# Designing a nanobody against UDP-3-O-(3-hydroxymyristoyl)glucosamine N-acyltransferase

The target is UDP-3-O-(3-hydroxymyristoyl)glucosamine N-acyltransferase from Planctomycetota, possibly a single domain of it.

Target sequence: MSERGPINPLALSLADAAQLLSKAGGRLIRGEQIEVDVAIGAPTNPDGTINMVTYAAWLSKERGRGD

Starting nanobody, numbered sequentially: QVQLVESGGGLVQAGGSLRLSCAVSGRTDSISMTGWFRQAPGKEREFVAGILEWSDIPYVADSAKGRFTISRDNAKNSVYLQMDSLKPEDTALYYCAALRVLKGGYIRGPEGYQYWGQGTQVTVSS

The predicted pose of the binder on its target:
């Protein structure tokens, strides 16, 4: 059995997505903060899970718009 | 507990600029989004702009887009609203608000925000 069991990076829970982003960024990120991103337009799967590829693209596009 | 203190309001002529500041103190690590609302006499409190704490993505209401800019200073735990090309219809009491957890509301509604400042008055004369 894998350490993670049913981890699917194309269909992550908000908590799992936050955990992956926290590890990548070296900063604690909470699922509640990702939920707020979704409220402003971050993409989700129909069941509310996060496709990490699509979400990362959205983050890059929104941050890359400049100030 | 989170405290929000607004400053920078005042009287300005139409076409002028003001910069509002919101100093955030207390349990700031619990905040997901900080935003600005405004309320003119006889009107409902309306969303103006907000900025997400973790991602730093700004979100500006259509009525203010192109004229107002929201930004953060992480070192000072402060959020700023730069207001340019001000119009008399921008006259209102401006509130800083903070959202911890998205419950029972949405980011554009005041009911979604858990912490509020006392407000700072902006008056734009013709």
């Amino acid at each position: 059995m894998s350490e993670r069991g049913p981890i699917n990076p194309l269909a992550l829970s908000l908590a799992d997505a936050a955990q992956l982003l926290s590890k990548a960024g070296g900063r604690l990120i909470r699922g509640e903060q990702i939920e707020v991103d979704v409220a402003i337009g971050a993409p989700t799967n129909p069941d509310g899970t996060i496709n990490m590829v699509t979400y990362a693209a959205w983050l890059s596009k929104e941050r890359g718009r400049g100030d | 507990q989170v405290q929000l203190v607004e400053s920078g309001g005042g009287l300005v002529q139409a076409g002028g600029s003001l910069r509002l500041s919101c100093a955030v103190s207390g349990r700031t690590d619990s905040i997901s989004m900080t935003g600005w609302f405004r309320q003119a006499p006889g009107k409902e409190r309306e969303f103006v702009a907000g900025i997400l704490e973790w991602s730093d993505i700004p979100y500006v209401a259509d009525s203010a887009k192109g004229r107002f800019t929201i930004s953060r200073d992480n070192a000072k735990n402060s959020v700023y609203l730069q207001m340019d090309s001000l119009k008399p219809e921008d006259t209102a009491l401006y509130y800083c608000a903070a959202l911890r957890v998205l419950k029972g509301g949405y980011i554009r509604g005041p009911e979604g925000y858990q912490y509020w400042g006392q407000g700072t008055q902006v008056t734009v004369s013709s």

All structures and binding effects here are model predictions, and experiments might show something different.

## CDR1 and CDR2 at the helical surface

Design 1 is S32Q/L52M. In CDR1, S32 hydrogen-bonds to target R30 and rests against Q33 and V36; in CDR2, L52 lies on the target's helical V36, D37 and I40. With both substitutions in place, the binder is predicted to underperform the incumbent, our best design so far and here the starting sequence. No reliable pose emerges, though longer side chains may crowd these sites.

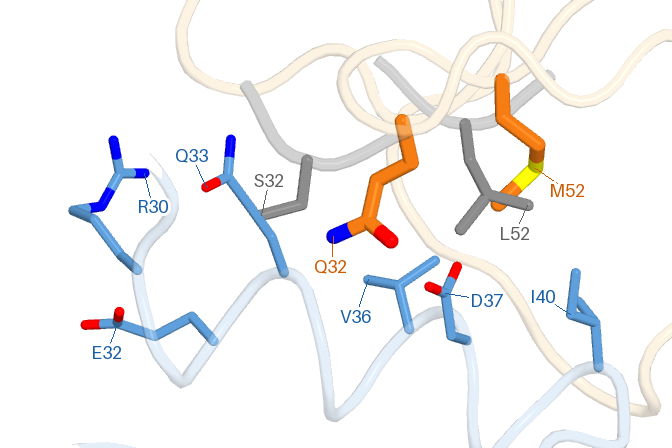
S32Q/L52M near target R30, Q33, V36, D37 and I40, with old side chains gray, new ones orange and target residues blue. In every panel, a dashed line is a polar contact in that particular model; a bond that most other predictions lack is treated as absent in the text.

Design 2, L52G/I57F, removes the same leucine side chain and replaces a CDR2 isoleucine that contacts target I40, W58 and E62. The predicted outcome is a decline in binding. The pose is uncertain, and either the lost packing or the bulky ring could be responsible.

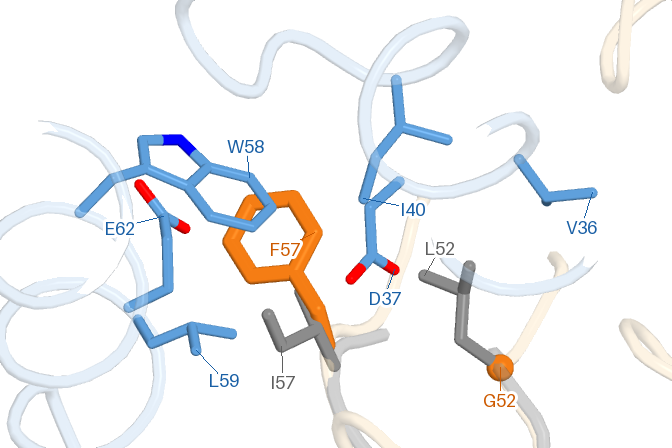
L52G/I57F overlaid on the earlier pose, near target V36, D37, I40, W58 and E62.

Design 3, I31H/S32D/L52F, alters CDR1's I31, which only grazes target R30 and Q33, along with the serine and leucine from design 1. The computed effect is unfavorable, with no dependable pose. Aspartate could in principle pair with target R30, but burying its charge may be costly, as may fitting two new rings.

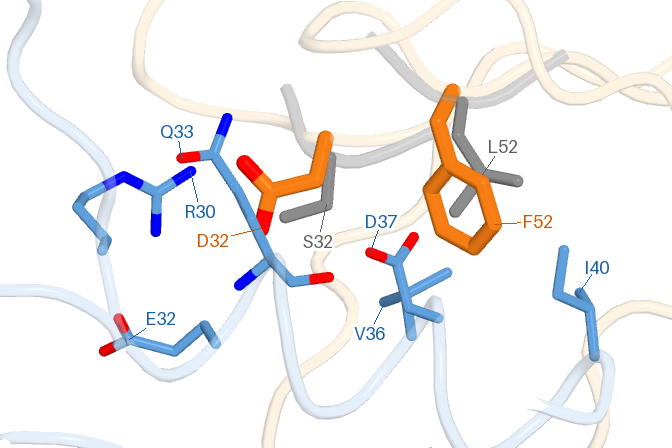
S32D and L52F overlaid on the earlier pose, near target R30, Q33, V36 and I40.

Design 4, L52I/I57T, changes both CDR2 residues that lean on target I40. Its predicted binding falls short of the incumbent's, and its placement is unclear. Isoleucine branches closer to the backbone than leucine, while threonine brings a hydroxyl to a largely nonpolar patch; either might disturb packing.

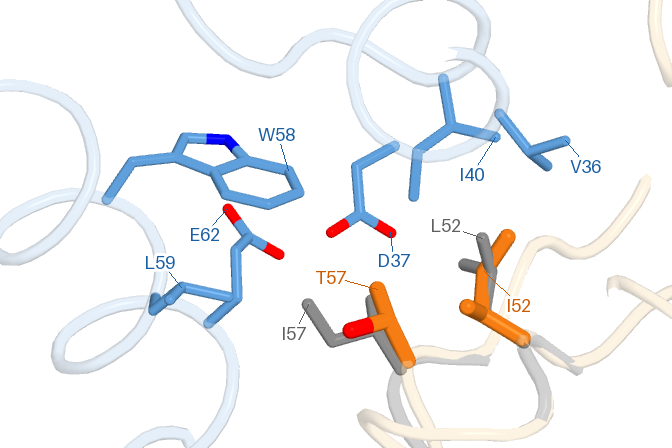
L52I/I57T overlaid on the earlier pose, near target V36, I40, W58 and E62.

Design 5, I31L/I57V, reshapes the residue skimming target R30 and Q33 and shortens the one against I40, W58 and E62. This binder is predicted to outperform the incumbent and replaces it. L31 makes backbone hydrogen bonds with target R30 and Q33, and V57 keeps the isoleucine's partners. Binder W54 gains a hydrogen bond to target Y55, and binder Y59 reaches target I40. Both loops may settle more snugly, but neither substitution can be credited alone.

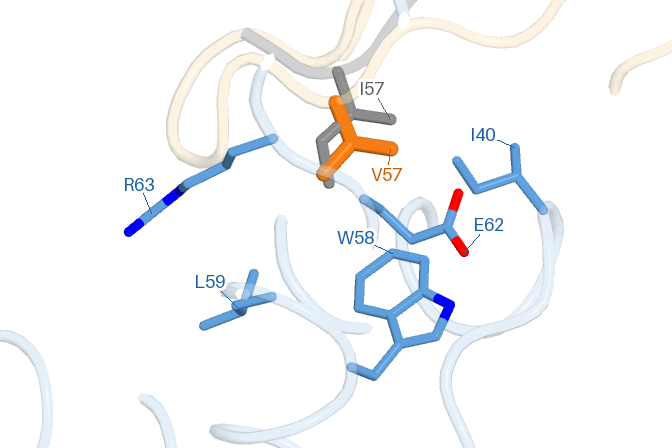
I57V among target I40, W58, L59, E62 and R63.

Design 6 is E53Q/P58T, both in CDR2. E53, originally salt-bridged to target R27, now only brushes R27 and Q33, while P58 sits against target G66. The predicted result is a steep decline, without a trustworthy pose. Losing proline's rigidity or glutamate's attraction to arginine could contribute.

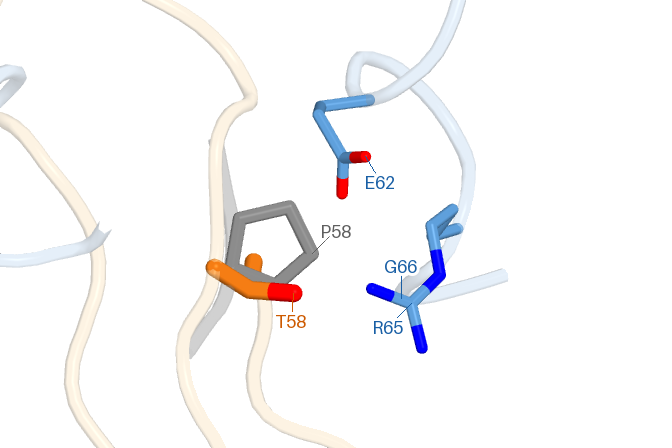
P58T overlaid on the earlier pose, near target E62, R65 and G66.

## CDR3 and the edges of the interface

Design 7, Y106R/I107P, replaces a CDR3 tyrosine with no stable target contact and its neighbor, which touches target I40. The computed effect is strongly favorable, making this the incumbent. P107 covers target A39 and I40, while R106 finds no lasting partner. Binder S30 and L99 gain packing against target R30 and V36, respectively, although L31 loses its bond to R30 and V57 leaves I40. Proline may stiffen the loop in a useful shape, but its contribution is not isolated.

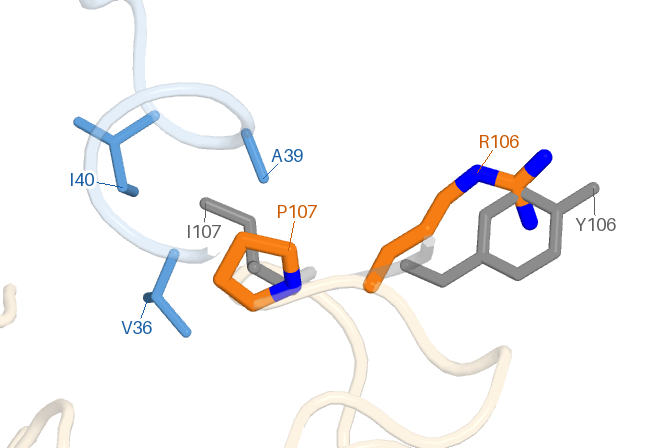
Y106R/I107P near target V36, A39 and I40.

Design 8 is S30V/P58Q. In CDR1, S30 packs against target R30 and makes a backbone hydrogen bond with it; P58 now just skims target E62. The variant's predicted binding trails the incumbent's. V30 keeps the bond but not the packing, and Q58 has no stable partner. Binder L31 regains its bond to target R30, while L99 leaves target V36. Weaker packing or a looser CDR2 may explain the decline.

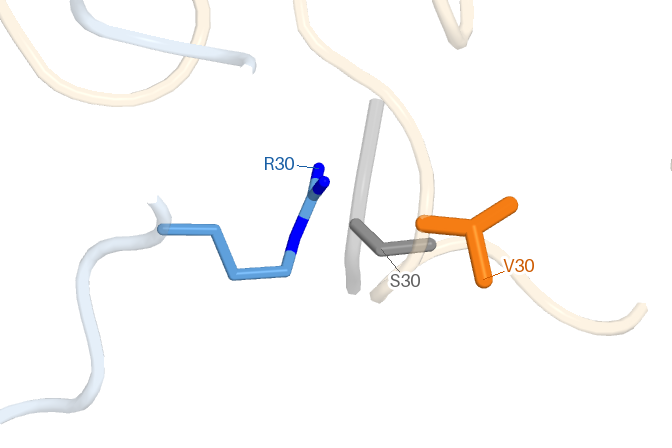
S30V beside target R30.

Design 9, V57Y/L102R, alters the valine against target W58 and E62 and a CDR3 leucine now on target V36. With these substitutions, the binder is predicted to perform far below the incumbent, and no reliable pose is found. Tyrosine may be too large, echoing phenylalanine in design 2, and arginine puts charge against a nonpolar side chain.

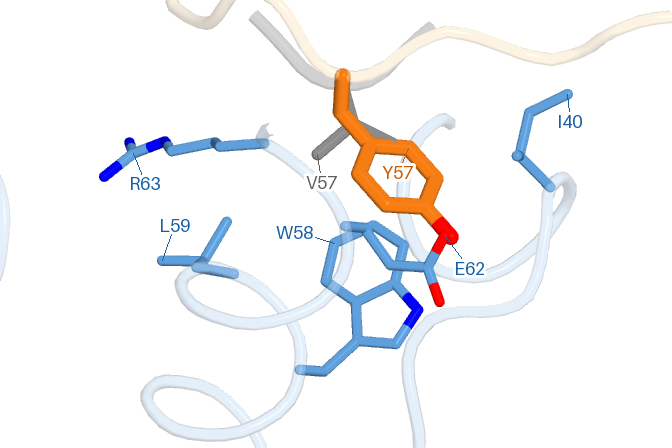
V57Y overlaid on the earlier pose, near target I40, W58 and E62.

Design 10, P58T/G112S, changes the proline grazing target E62 and a CDR3 glycine with no stable contact. The predicted outcome is weaker binding. T58 only brushes target D67, S112 finds no partner, and binder S30 and L99 lose their packing on target R30 and V36. Proline and glycine have unusual backbone preferences, so altered loop shape is a plausible cause.

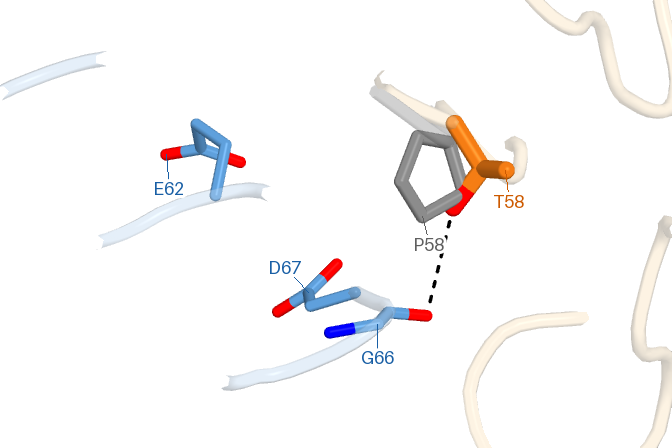
P58T near target E62, G66 and D67.

## The loops around target E35, D37 and R30

Design 11, L52G/G105K, removes the side chain on target V36, D37 and I40 and replaces a CDR3 glycine lacking steady contacts. The computed effect is favorable, and this becomes the incumbent. G52 scarcely reaches target D37, and K105 has no lasting partner. However, binder V57 returns to target I40, L102 packs against target E35, and K103 makes a backbone hydrogen bond with E35. Binder S30 and S32 lose packing on target R30 and V36, and W54 loses its hydrogen bond to target D37.

The freed space may let the loops reseat, or lysine may suit the nearby acidic surface. L52G also appears in design 2, so its value seems to depend on the accompanying changes.

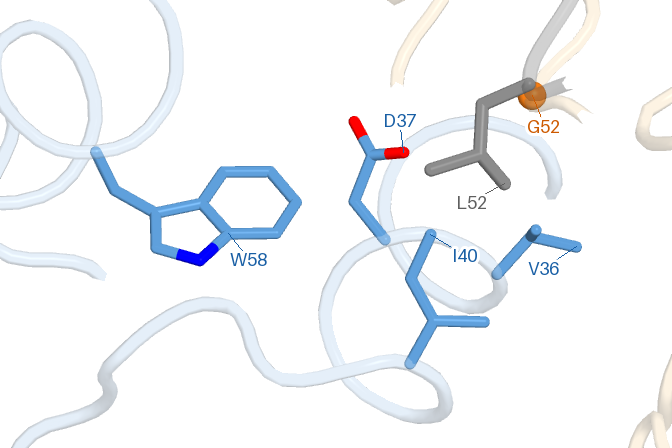
L52G near target V36, D37, I40 and W58.

Design 12 is D29N/R100K. In CDR1, D29 lightly touches target R30 and Q33; in CDR3, R100 grazes target R30 and E32. Predicted binding roughly parallels that of the incumbent, which stays. N29 adds a backbone hydrogen bond with target R30, K100 remains peripheral, and binder M33 loses contact with target I40. Gain and loss may cancel.

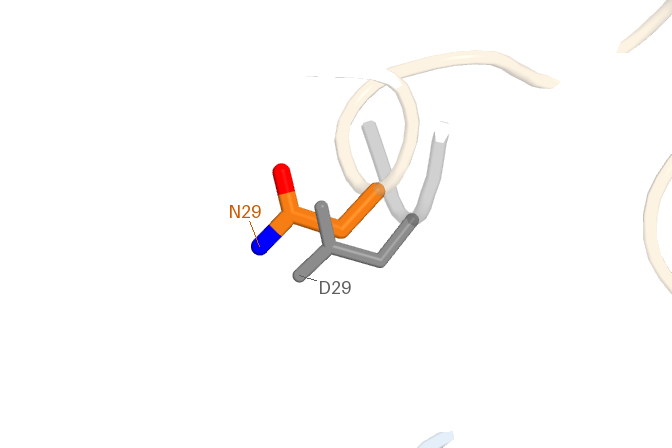
D29N, with no target residue close enough to be drawn.

Design 13, D29N/R106Y/Q114N, changes that peripheral aspartate again, plus two CDR3 residues without stable contacts, restoring the original tyrosine at 106. This binder is predicted to outperform the incumbent and takes its place. N29 again bonds to target R30, Y106 brushes target A39, and N114 has no steady partner. Binder K103 and G104 lose backbone bonds to target E35, and P107 leaves target A39. These contacts do not explain the gain, since the same N29 bond brings no net benefit in design 12.

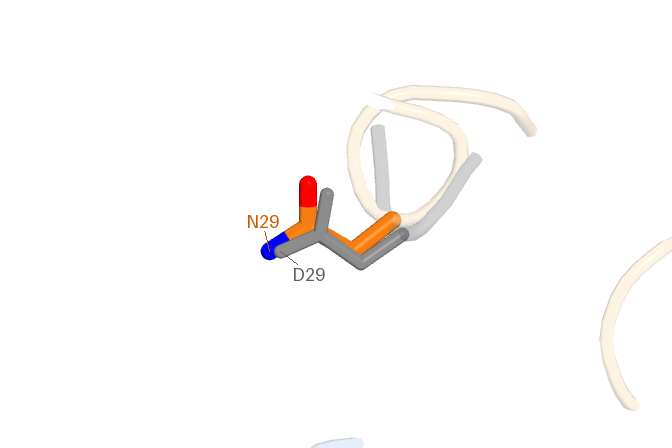
The D29N site, shown without target residues because none is near enough.

## Polar and nonpolar contacts across the loops

Design 14 is S55R/Y106F. In CDR2, S55 hydrogen-bonds to target D37 and makes a backbone bond with target R63; Y106 only grazes target A39. The predicted outcome is a large decline, with an uncertain pose. Given the tyrosine's marginal contact, S55R is the likelier cause: arginine may not fit the serine's site and could repel target R27 and R63.

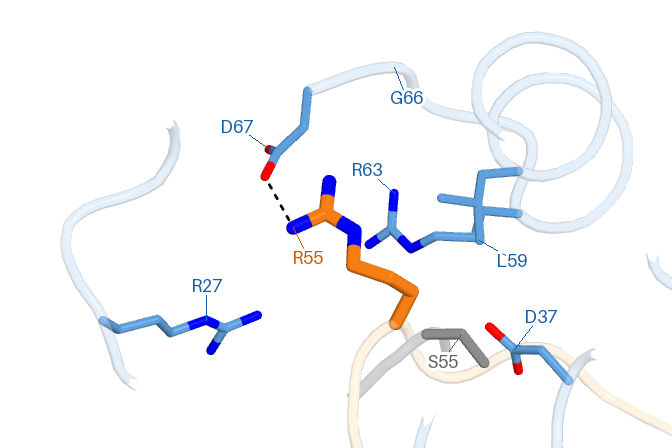
S55R near target R27, D37, L59 and R63.

Design 15 is L31I/S32D/Y59F. Binder L31 makes backbone bonds with target R30 and Q33, S32 bonds to R30 and rests on Q33, and CDR2's Y59 lies against target I40. The computed effect is strongly unfavorable, and no dependable pose results. Every design replacing S32 fares worse, suggesting a need for its small hydroxyl side chain, though other substitutions always accompany the change.

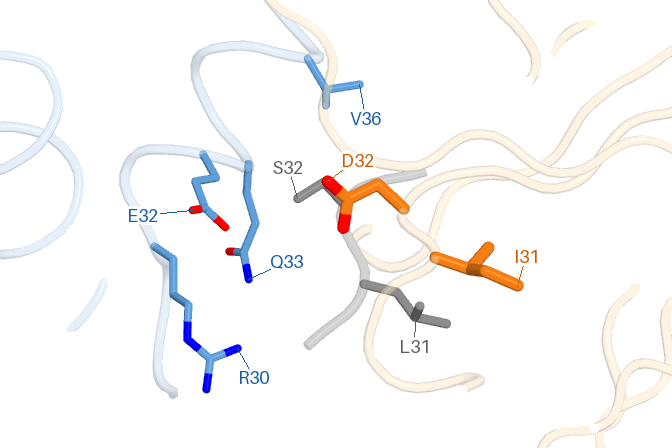
L31I/S32D near target R30, E32, Q33 and V36.

Design 16, L102V/K105L, shortens the CDR3 leucine on target E35 and replaces the lysine now skimming target A39. Its predicted binding underperforms the incumbent's. V102 touches target E35 and V36, L105 has no stable partner, and binder P107 regains target A39. The added packing does not explain the decline; losing positive charge near target E35 might.

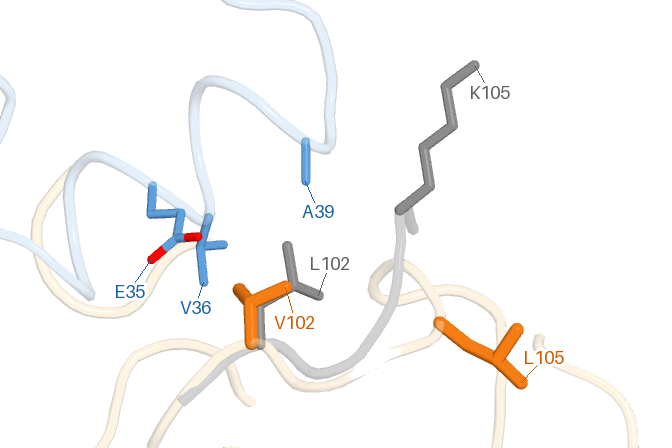
L102V/K105L near target E35, V36 and A39.

## The interface as a whole

Design 13 is the overall best, with a confident modelled interface and far better predicted binding than the start. It carries D29N/I31L/L52G/I57V/G105K/I107P/Q114N.

Final sequence: QVQLVESGGGLVQAGGSLRLSCAVSGRTNSLSMTGWFRQAPGKEREFVAGIGEWSDVPYVADSAKGRFTISRDNAKNSVYLQMDSLKPEDTALYYCAALRVLKGKYPRGPEGYNYWGQGTQVTVSS

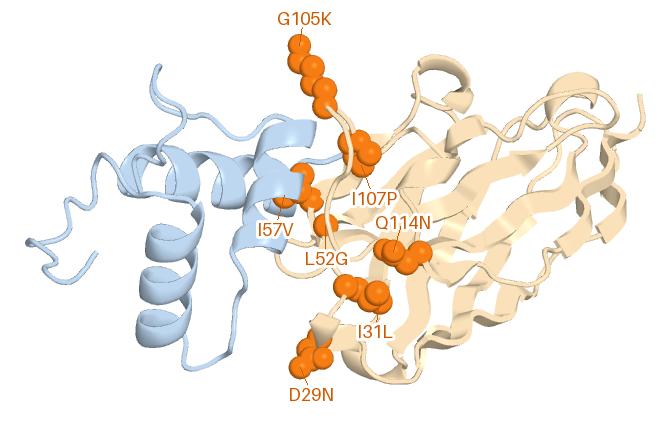
The final complex, with target pale blue, binder pale orange and side chains that differ from the start as orange spheres.

The predictions favor a CDR1 that meets target R30 and Q33 through backbone hydrogen bonds at 29 to 31, with a small serine at 32. In CDR2, W54, never substituted, spreads its large ring across target L21, I29, Q33, Y55 and L59, while compact, polar S55 bonds to target D37 and R63.

Around target I40, the predictions favor nonpolar contact from binder M33, V57, Y59 and P107, with V57 also reaching target W58 and E62. They also favor keeping binder P58, now against target R65, and L102, against target E35. Glycine at binder 52 and lysine at 105 are favored as a pair.

The changes to avoid, on these predictions, are larger or charged side chains at binder 32 and 55, aromatic or polar ones at 57, arginine at 102, and loss of proline at 58. Each comes with other substitutions, so these individual preferences remain inferences.